Designing an antibody against a mitomycin resistance protein

The target, a mitomycin resistance protein from Pseudomonadota: MHPAKVDRAHLLRLTDLPNVGPACEKDLQQIGCRMPAQLHGRDAYDMYAQLCLRTGVTHDPCVIDVFLSLVRFMQGEPARNWWDFSAERKATLAAERTGTRATAPPPGRRVANTSTSTGASSDGKHRP

The starting antibody Fv: VH: QVQLVQSGAEVKKPGASVKVSCKASGYNFILYPINWMRQAPGQGLEWMGWIYPLRRRTKYADKFQGRVTFTLDTSISTAYMELSRLRSDDTAVYYCARSEDGNGYAFAYWGQGTLVTVSS VL: DVVMTQSPLSLPVTLGQPASISCRSSQSLLDSNGNTFLHWYLQKPGQSPQLLIYKVSNRASGVPDRFSGSGSGTDFTLKISRVEAEDVGVYYCMQMLEDQGTFGQGTKLEIK

Predicted structure:
């Protein structure tokens, strides 16, 4: 469902979740998620690994972005477009490659309003 | 471009452990599982299991469960297979392998093999 | 466990003649996605195994078109239309249903 149309009070099936269409529903079912409630406590990166193993395919990493949007939504965060998670996913995968593990997050970071980040070039990423 | 380079031959006594390394290059190490196989002299290939670097998921063939451990050092793109409580029938060439994308665990890339000899 | 059974285990062939190797699984290899993860490898003397055929019938990169794979369900076949001297070695079928692997026993192809 498009994130803007998601109604948190009416989560009856997987397609009621943000960014979940028929293809994503099938992916979720293959990793043991048949109902929205079964996403509670899941890890998006583990879900991606499990999907790749069960399908025998190394899926496009943007699938992690979709799974992040679902797990965060089930934790109480607003429904967001999956591409909003791409920067986080890329940073996490880079840290995994170097053997650097995330520690306790640093004390609060203040985002200064120093630039407007609109119309920046996109890499044309699409959903699988 | 994808390469898997394994550690050198080892001679061990029964009851010891061995740790074989597999250094990967030419691809994103954390997105592809590494499979381990072995082959006793004059015998067929035997699948031992896999490790998926992302979240370090593992699967072990039943006959090796409890004796084999797969580990990683992602900082140097290296996988390890450790086999404990060695017996003479663990004498084999040990291989690491990786699939092509979309090939359903069809191992297109193989290490050169590591001979492990277990003798008293 | 899925058991993979190859026949024959020893295959003497005259150069230029066809060869056929059978592989049978103890259960259907058709998964819930419609894929069949059944692969064929050749191990030439003194070498690491090399992939020949993946997912039943697809030739791996660099594999000559005299090699072909076929089958479905539980019965699979590797064919060599005309055996050459470089084809000598041991042929293995291998399955990966539900991310768990099993090799066949191997078929040793020799020139007689």
């Amino acid at each position: 469902m498009h994130p803007a149309k998601v109604d948190r009070a009416h989560l009856l099936r997987l397609t009621d979740l943000p960014n979940v269409g028929p293809a994503c529903e099938k992916d979720l079912q293959q990793i043991g998620c048949r109902m929205p409630a079964q996403l509670h406590g899941r890890d998006a990166y583990d879900m991606y690994a499990q999907l790749c193993l069960r399908t025998g395919v190394t899926h496009d990493p943007c699938v992690i972005d979709v799974f992040l949007s679902l797990v965060r939504f089930m934790q109480g965060e607003p429904a967001r477009n999956w591409w909003d998670f791409s920067a986080e996913r890329k940073a996490t995968l880079a840290a995994e490659r170097t053997g650097t593990r995330a520690t306790a997050p640093p004390p609060g970071r203040r985002v200064a309003n120093t630039s407007t980040s609109t119309g920046a070039s996109s890499d044309g990423k699409h959903r699988p | 471009q994808v390469q898997l380079v394994q550690s050198g031959a080892e001679v061990k006594k029964p009851g010891a452990s061995v740790k074989v390394s597999c250094k990967a290059s030419g691809y994103n190490f954390i997105l592809y599982p590494i499979n381990w196989m072995r082959q006793a002299p004059g015998q067929g290939l035997e699948w031992m299991g896999w490790i998926y670097p992302l979240r370090r998921r593992t699967k072990y063939a039943d006959k090796f469960q409890g004796r084999v451990t797969f580990t990683l050092d992602t900082s140097i793109s290296t996988a390890y297979m450790e086999l404990s409580r060695l017996r003479s029938d663990d004498t084999a060439v040990y291989y690491c392998a990786r699939s092509e994308d979309g090939n359903g665990y069809a191992f297109a890339y193989w290490g050169q093999g590591t001979l492990v000899t277990v003798s008293s | 466990d899925v058991v993979m059974t190859q026949s024959p285990l020893s295959l003497p062939v005259t150069l230029g003649q066809p060869a056929s190797i059978s592989c049978r699984s103890s259960q259907s290899l058709l998964d819930s996605n419609g894929n069949t993860f059944l692969h064929w490898y050749l191990q030439k003397p003194g070498q690491s195994p090399q992939l020949l055929i993946y997912k039943v019938s697809n030739r791996a990169s660099g594999v000559p078109d005299r090699f072909s794979g076929s089958g479905s369900g539980t019965d699979f076949t590797l064919k060599i239309s005309r055996v050459e001297a470089e084809d000598v070695g041991v042929y293995y079928c291998m399955q990966m249903l539900e991310d768990q692997g099993t090799f066949g026993q191997g078929t040793k192809l020799e020139i007689k």

The site includes a helical stretch from Y45 to T55, the adjoining loop G56 to T58, and a helical patch around L93, E96 and R97. Target residues have no prefix, while H: and L: mark the antibody's heavy and light chains, each numbered sequentially. Nothing here comes from an assay: all structures and effects on binding are a model's predictions. Each candidate is made from, and compared with, the best design so far, called the template.

Candidate 1. What does H:I30F, an aromatic for a branched side chain in CDR-H1, do? Result: predicted binding is weaker. Isoleucine rests against L93, E96 and R97, whereas phenylalanine misses L93, and several contacts elsewhere shift. The ring probably fits this patch less well.

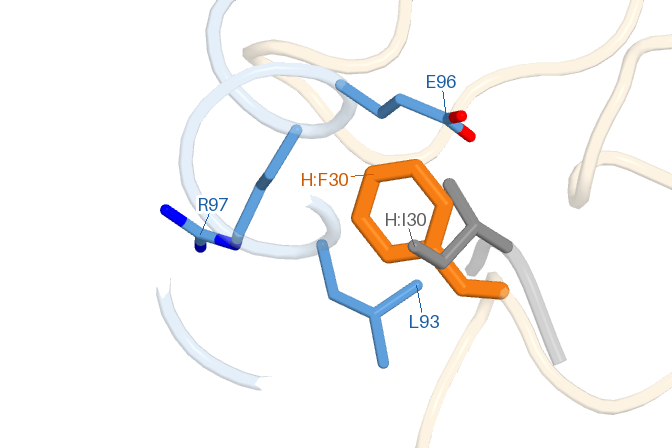
H:I30F beside L93, E96 and R97, with the old side chain gray, the new one orange and target residues blue. The close-ups each come from a single predicted structure, whose polar contacts are dashed; the text goes by what most predictions agree on, which may be fewer bonds.

Candidate 2. What follows when H:Y52F removes a hydroxyl in CDR-H2? Result: the candidate ranks higher and becomes the template. The ring still lies against A49, C52 and L53, and nearby H:L54 now reaches L93. This largely nonpolar surface may offer a hydroxyl little in return for displacing its water.

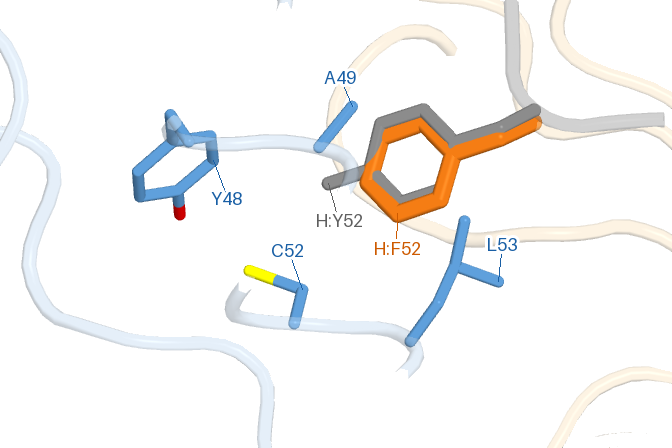
H:Y52F with target residues Y48, A49, C52 and L53.

Candidate 3. How does H:Y105N, a small amide in CDR-H3, fare? Result: computed binding goes up, and the mutation is kept. Asparagine preserves the hydrogen bond to the L53 backbone but gives up tyrosine's packing against L53 and G56. H:K59 also comes close to the similarly charged R54. The ring seems dispensable, though these contacts do not explain the gain.

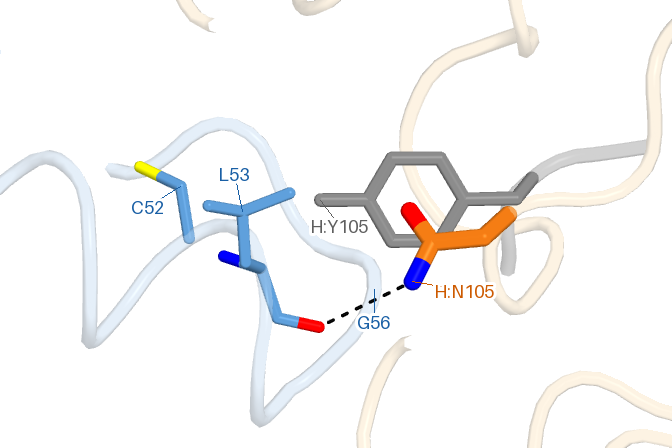
H:Y105N with target residues C52, L53 and G56.

Candidate 4. What happens when H:D101S removes a negative charge from CDR-H3? Result: it ranks lower. Aspartate sits against T58 and hydrogen-bonds to its backbone, while serine only grazes V57 and T58. The backbone bond with G56 moves from H:G102 to H:G104, and H:N105 loses its bond to L53, suggesting that the loop slips.

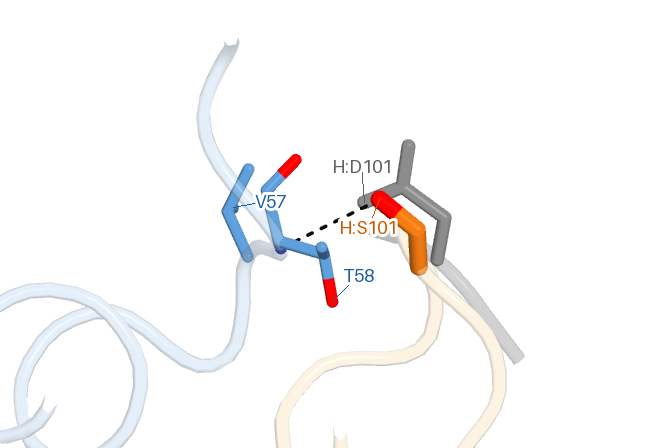
H:D101S beside the target's V57 and T58.

Candidate 5. Where does H:R55Y, in CDR-H2, rank? Result: far lower than the template. Arginine forms salt bridges with D43 and E96 and lies against Y45 and D46. The tyrosine cannot be placed reliably, so its contacts are unknown, but losing a positive charge among these acids is a likely cause.

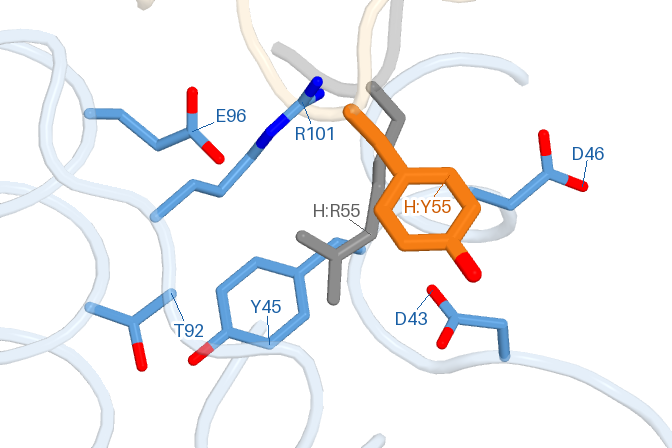
H:R55Y among target residues including D43, Y45, D46 and E96.

Candidate 6. What does a ring in CDR-H3, H:D101F, bring? Result: predicted binding is much weaker. Phenylalanine touches C52, L53, V57 and T58, but the hydrogen bond to T58 is gone. Meanwhile H:Y32 parts from T58, H:P33 from L53 and H:F52 from C52. The ring appears to win its contacts by displacing its neighbors.

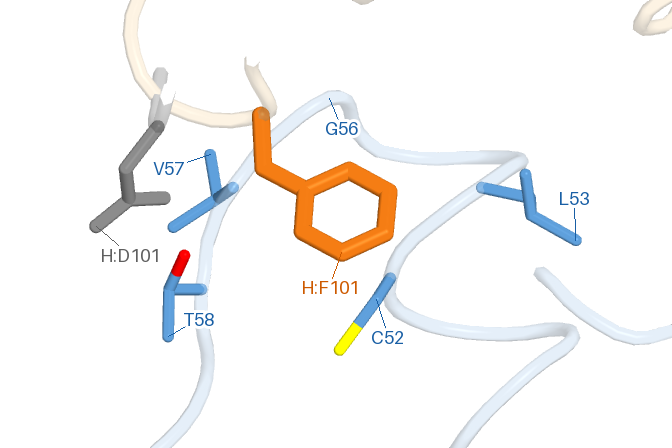
H:D101F near C52, L53, V57 and T58, with the old binder laid onto the new pose.

Candidate 7. How does the amide H:D101N compare with the acid? Result: computed binding is about unchanged, and the template keeps aspartate. Asparagine makes the same contact and backbone hydrogen bond with T58, which suggests that shape and hydrogen bonding matter more here than negative charge.

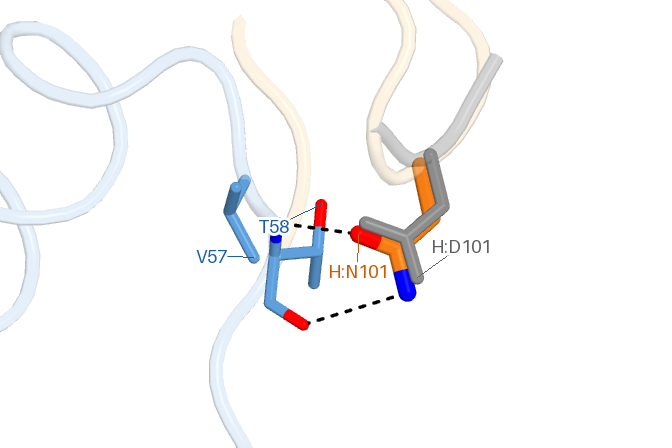
H:D101N with target residues V57 and T58.

Candidate 8. What is the effect of a larger aromatic in CDR-H1, H:Y32W? Result: computed binding goes down. Either ring meets T58, but with tryptophan present H:D101 no longer packs against that residue. The extra bulk may crowd their shared space.

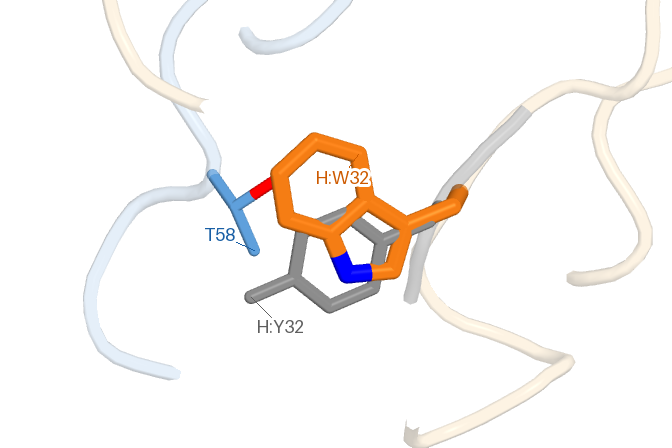
H:Y32W next to the target's T58.

Candidate 9. How does L:F37Q, a polar residue in CDR-L1, perform? Result: it ranks far lower. Phenylalanine leans on T55, while glutamine finds no lasting partner on the target. H:D101 gains a hydrogen bond to T58, but H:G102 and H:N105 lose theirs to G56 and L53. The ring may therefore also brace CDR-H3.

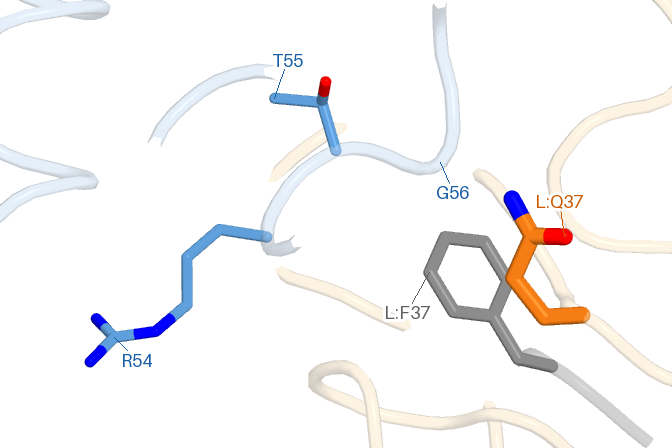
L:F37Q with target residues R54, T55 and G56.

Candidate 10. What if H:R57S, in CDR-H2, accompanies L:F37Q? Result: predicted binding is again much weaker. In the template, H:R57 forms a salt bridge with D46 and touches Q50, and L:F37 meets T55. Neither replacement has a dependable modelled position. Since L:F37Q is very costly alone, the share due to H:R57S is unknown.

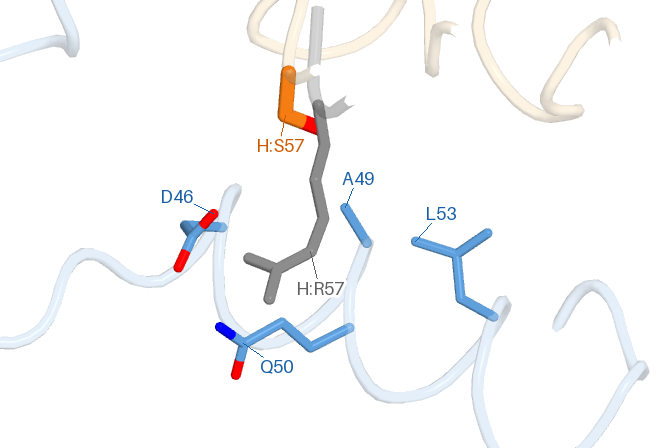
H:R57S with target residues D46, A49, Q50 and L53.

Candidate 11. What comes of pairing H:D101S with H:N103H in CDR-H3? Result: predicted binding is stronger, and both mutations enter the template. This time serine retains aspartate's contact and backbone hydrogen bond with T58. Histidine, like the asparagine before it, only brushes G56. Because H:D101S alone ranks lower on the same template, histidine makes the difference in this pairing, perhaps by shaping the loop. Its direct contacts offer no explanation.

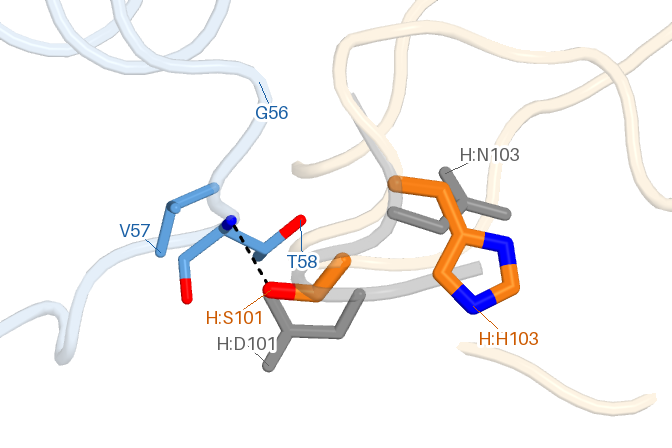
H:D101S and H:N103H along the target's G56, V57 and T58.

Candidate 12. How does a long, positive side chain, H:S101K, do in this loop? Result: computed binding goes down sharply. Lysine loses serine's hydrogen bond and hardly meets T58. As in candidate 4, the G56 bond passes from H:G102 to H:G104 and H:N105 loses its bond to L53, pointing to a similar slip.

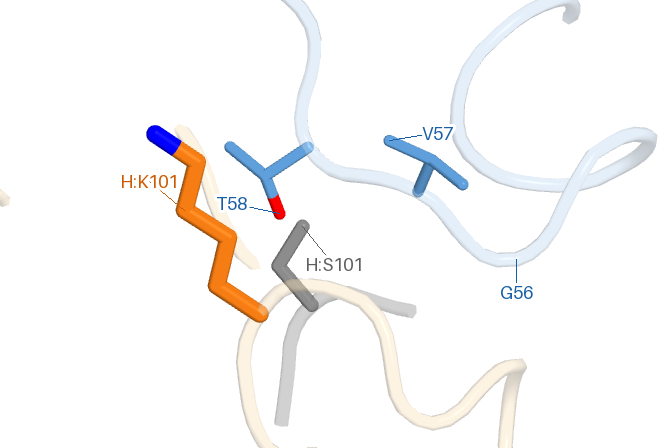
H:S101K with target residues G56, V57 and T58.

Candidate 13. Does swapping isomers in CDR-H1, H:I30L, change anything? Result: it ranks about level, so isoleucine stays. Leucine reaches the same L93, E96 and R97. Taken with candidate 1, this suggests that the patch suits a medium aliphatic side chain with either branching.

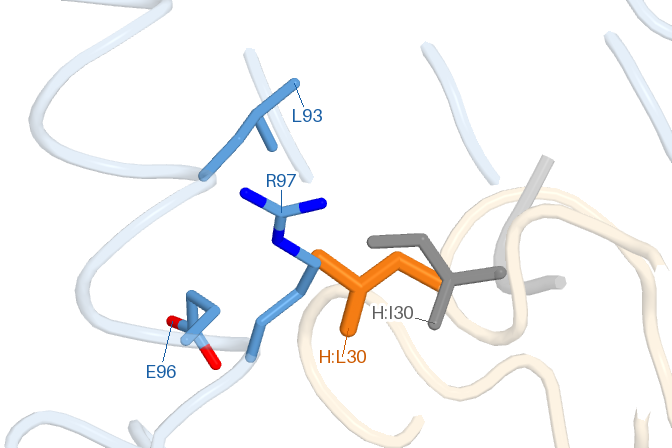
H:I30L beside the target's L93, E96 and R97.

Candidate 14. What does a nonpolar residue in CDR-H2, H:R55L, produce? Result: much weaker predicted binding. Leucine still touches Y45 and D46 but cannot form the salt bridges to D43 and E96. H:L54 also loses L93 and E96, and H:R57 loses Q50. Both uncharged replacements at this position fare badly, so the charge probably matters.

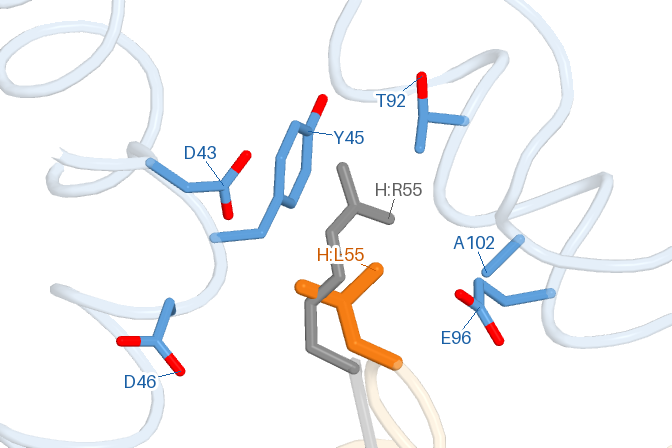
H:R55L among target residues including D43, Y45, D46 and E96.

Candidate 15. How do H:P33M in CDR-H1 and H:N105R in CDR-H3 work together? Result: the pair ranks far lower. Methionine touches L53 as proline does, and arginine keeps the bond to the L53 backbone while adding packing there. Elsewhere, H:R56 loses its salt bridge to E96, H:R55 its packing against D43, and L:F37 its contact with T55. Added bulk around L53 may tilt the antibody, but neither mutation can be singled out.

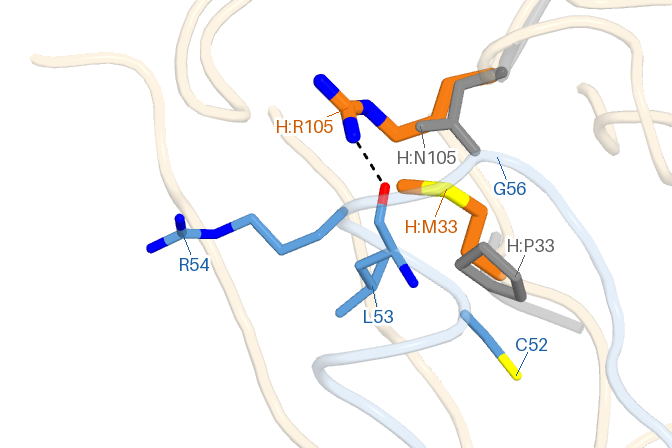
H:P33M and H:N105R with target residues C52, L53, R54 and G56.

The best design is candidate 11, which carries H:Y52F, H:D101S, H:N103H and H:Y105N. It ranks far higher than the start, and its interface is predicted with confidence.

Its sequence: VH: QVQLVQSGAEVKKPGASVKVSCKASGYNFILYPINWMRQAPGQGLEWMGWIFPLRRRTKYADKFQGRVTFTLDTSISTAYMELSRLRSDDTAVYYCARSESGHGNAFAYWGQGTLVTVSS VL: DVVMTQSPLSLPVTLGQPASISCRSSQSLLDSNGNTFLHWYLQKPGQSPQLLIYKVSNRASGVPDRFSGSGSGTDFTLKISRVEAEDVGVYYCMQMLEDQGTFGQGTKLEIK

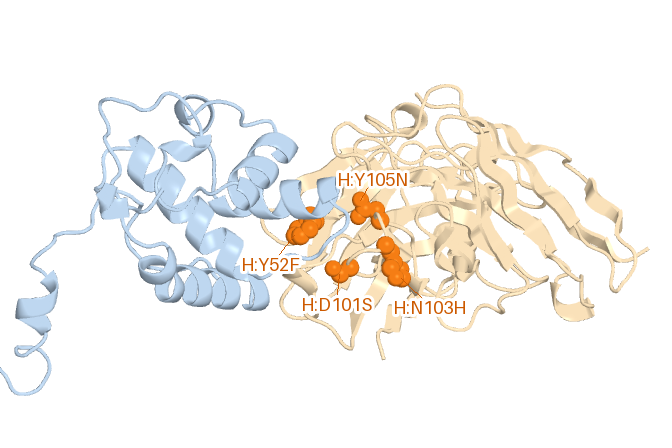
The whole final complex, with the target pale blue, the binder pale orange and side chains that differ from the start as orange spheres.

For this target, the predictions favor positive charge facing the acidic D43, D46 and E96. The evidence is clearest for arginine at H:55, with H:R56 and H:R57 making further salt bridges. They also favor closely fitted nonpolar side chains: phenylalanine at H:52 against A49, C52 and L53, isoleucine or leucine at H:30 against L93, and phenylalanine at L:37 against T55. L:E98 and L:D99 pair with R54 in the final model, though no candidate tests them.

In CDR-H3, the predictions favor hydrogen bonds to the target backbone at L53, G56 and T58. These come from asparagine at H:105, the backbone of H:G102 and a small polar residue at H:101, where serine does best provided H:H103 accompanies it. The changes to avoid, by the same predictions, are uncharged residues at H:55, glutamine at L:37, bulky or long side chains at H:101, phenylalanine at H:30, tryptophan at H:32, and enlarging H:33 and H:105 together.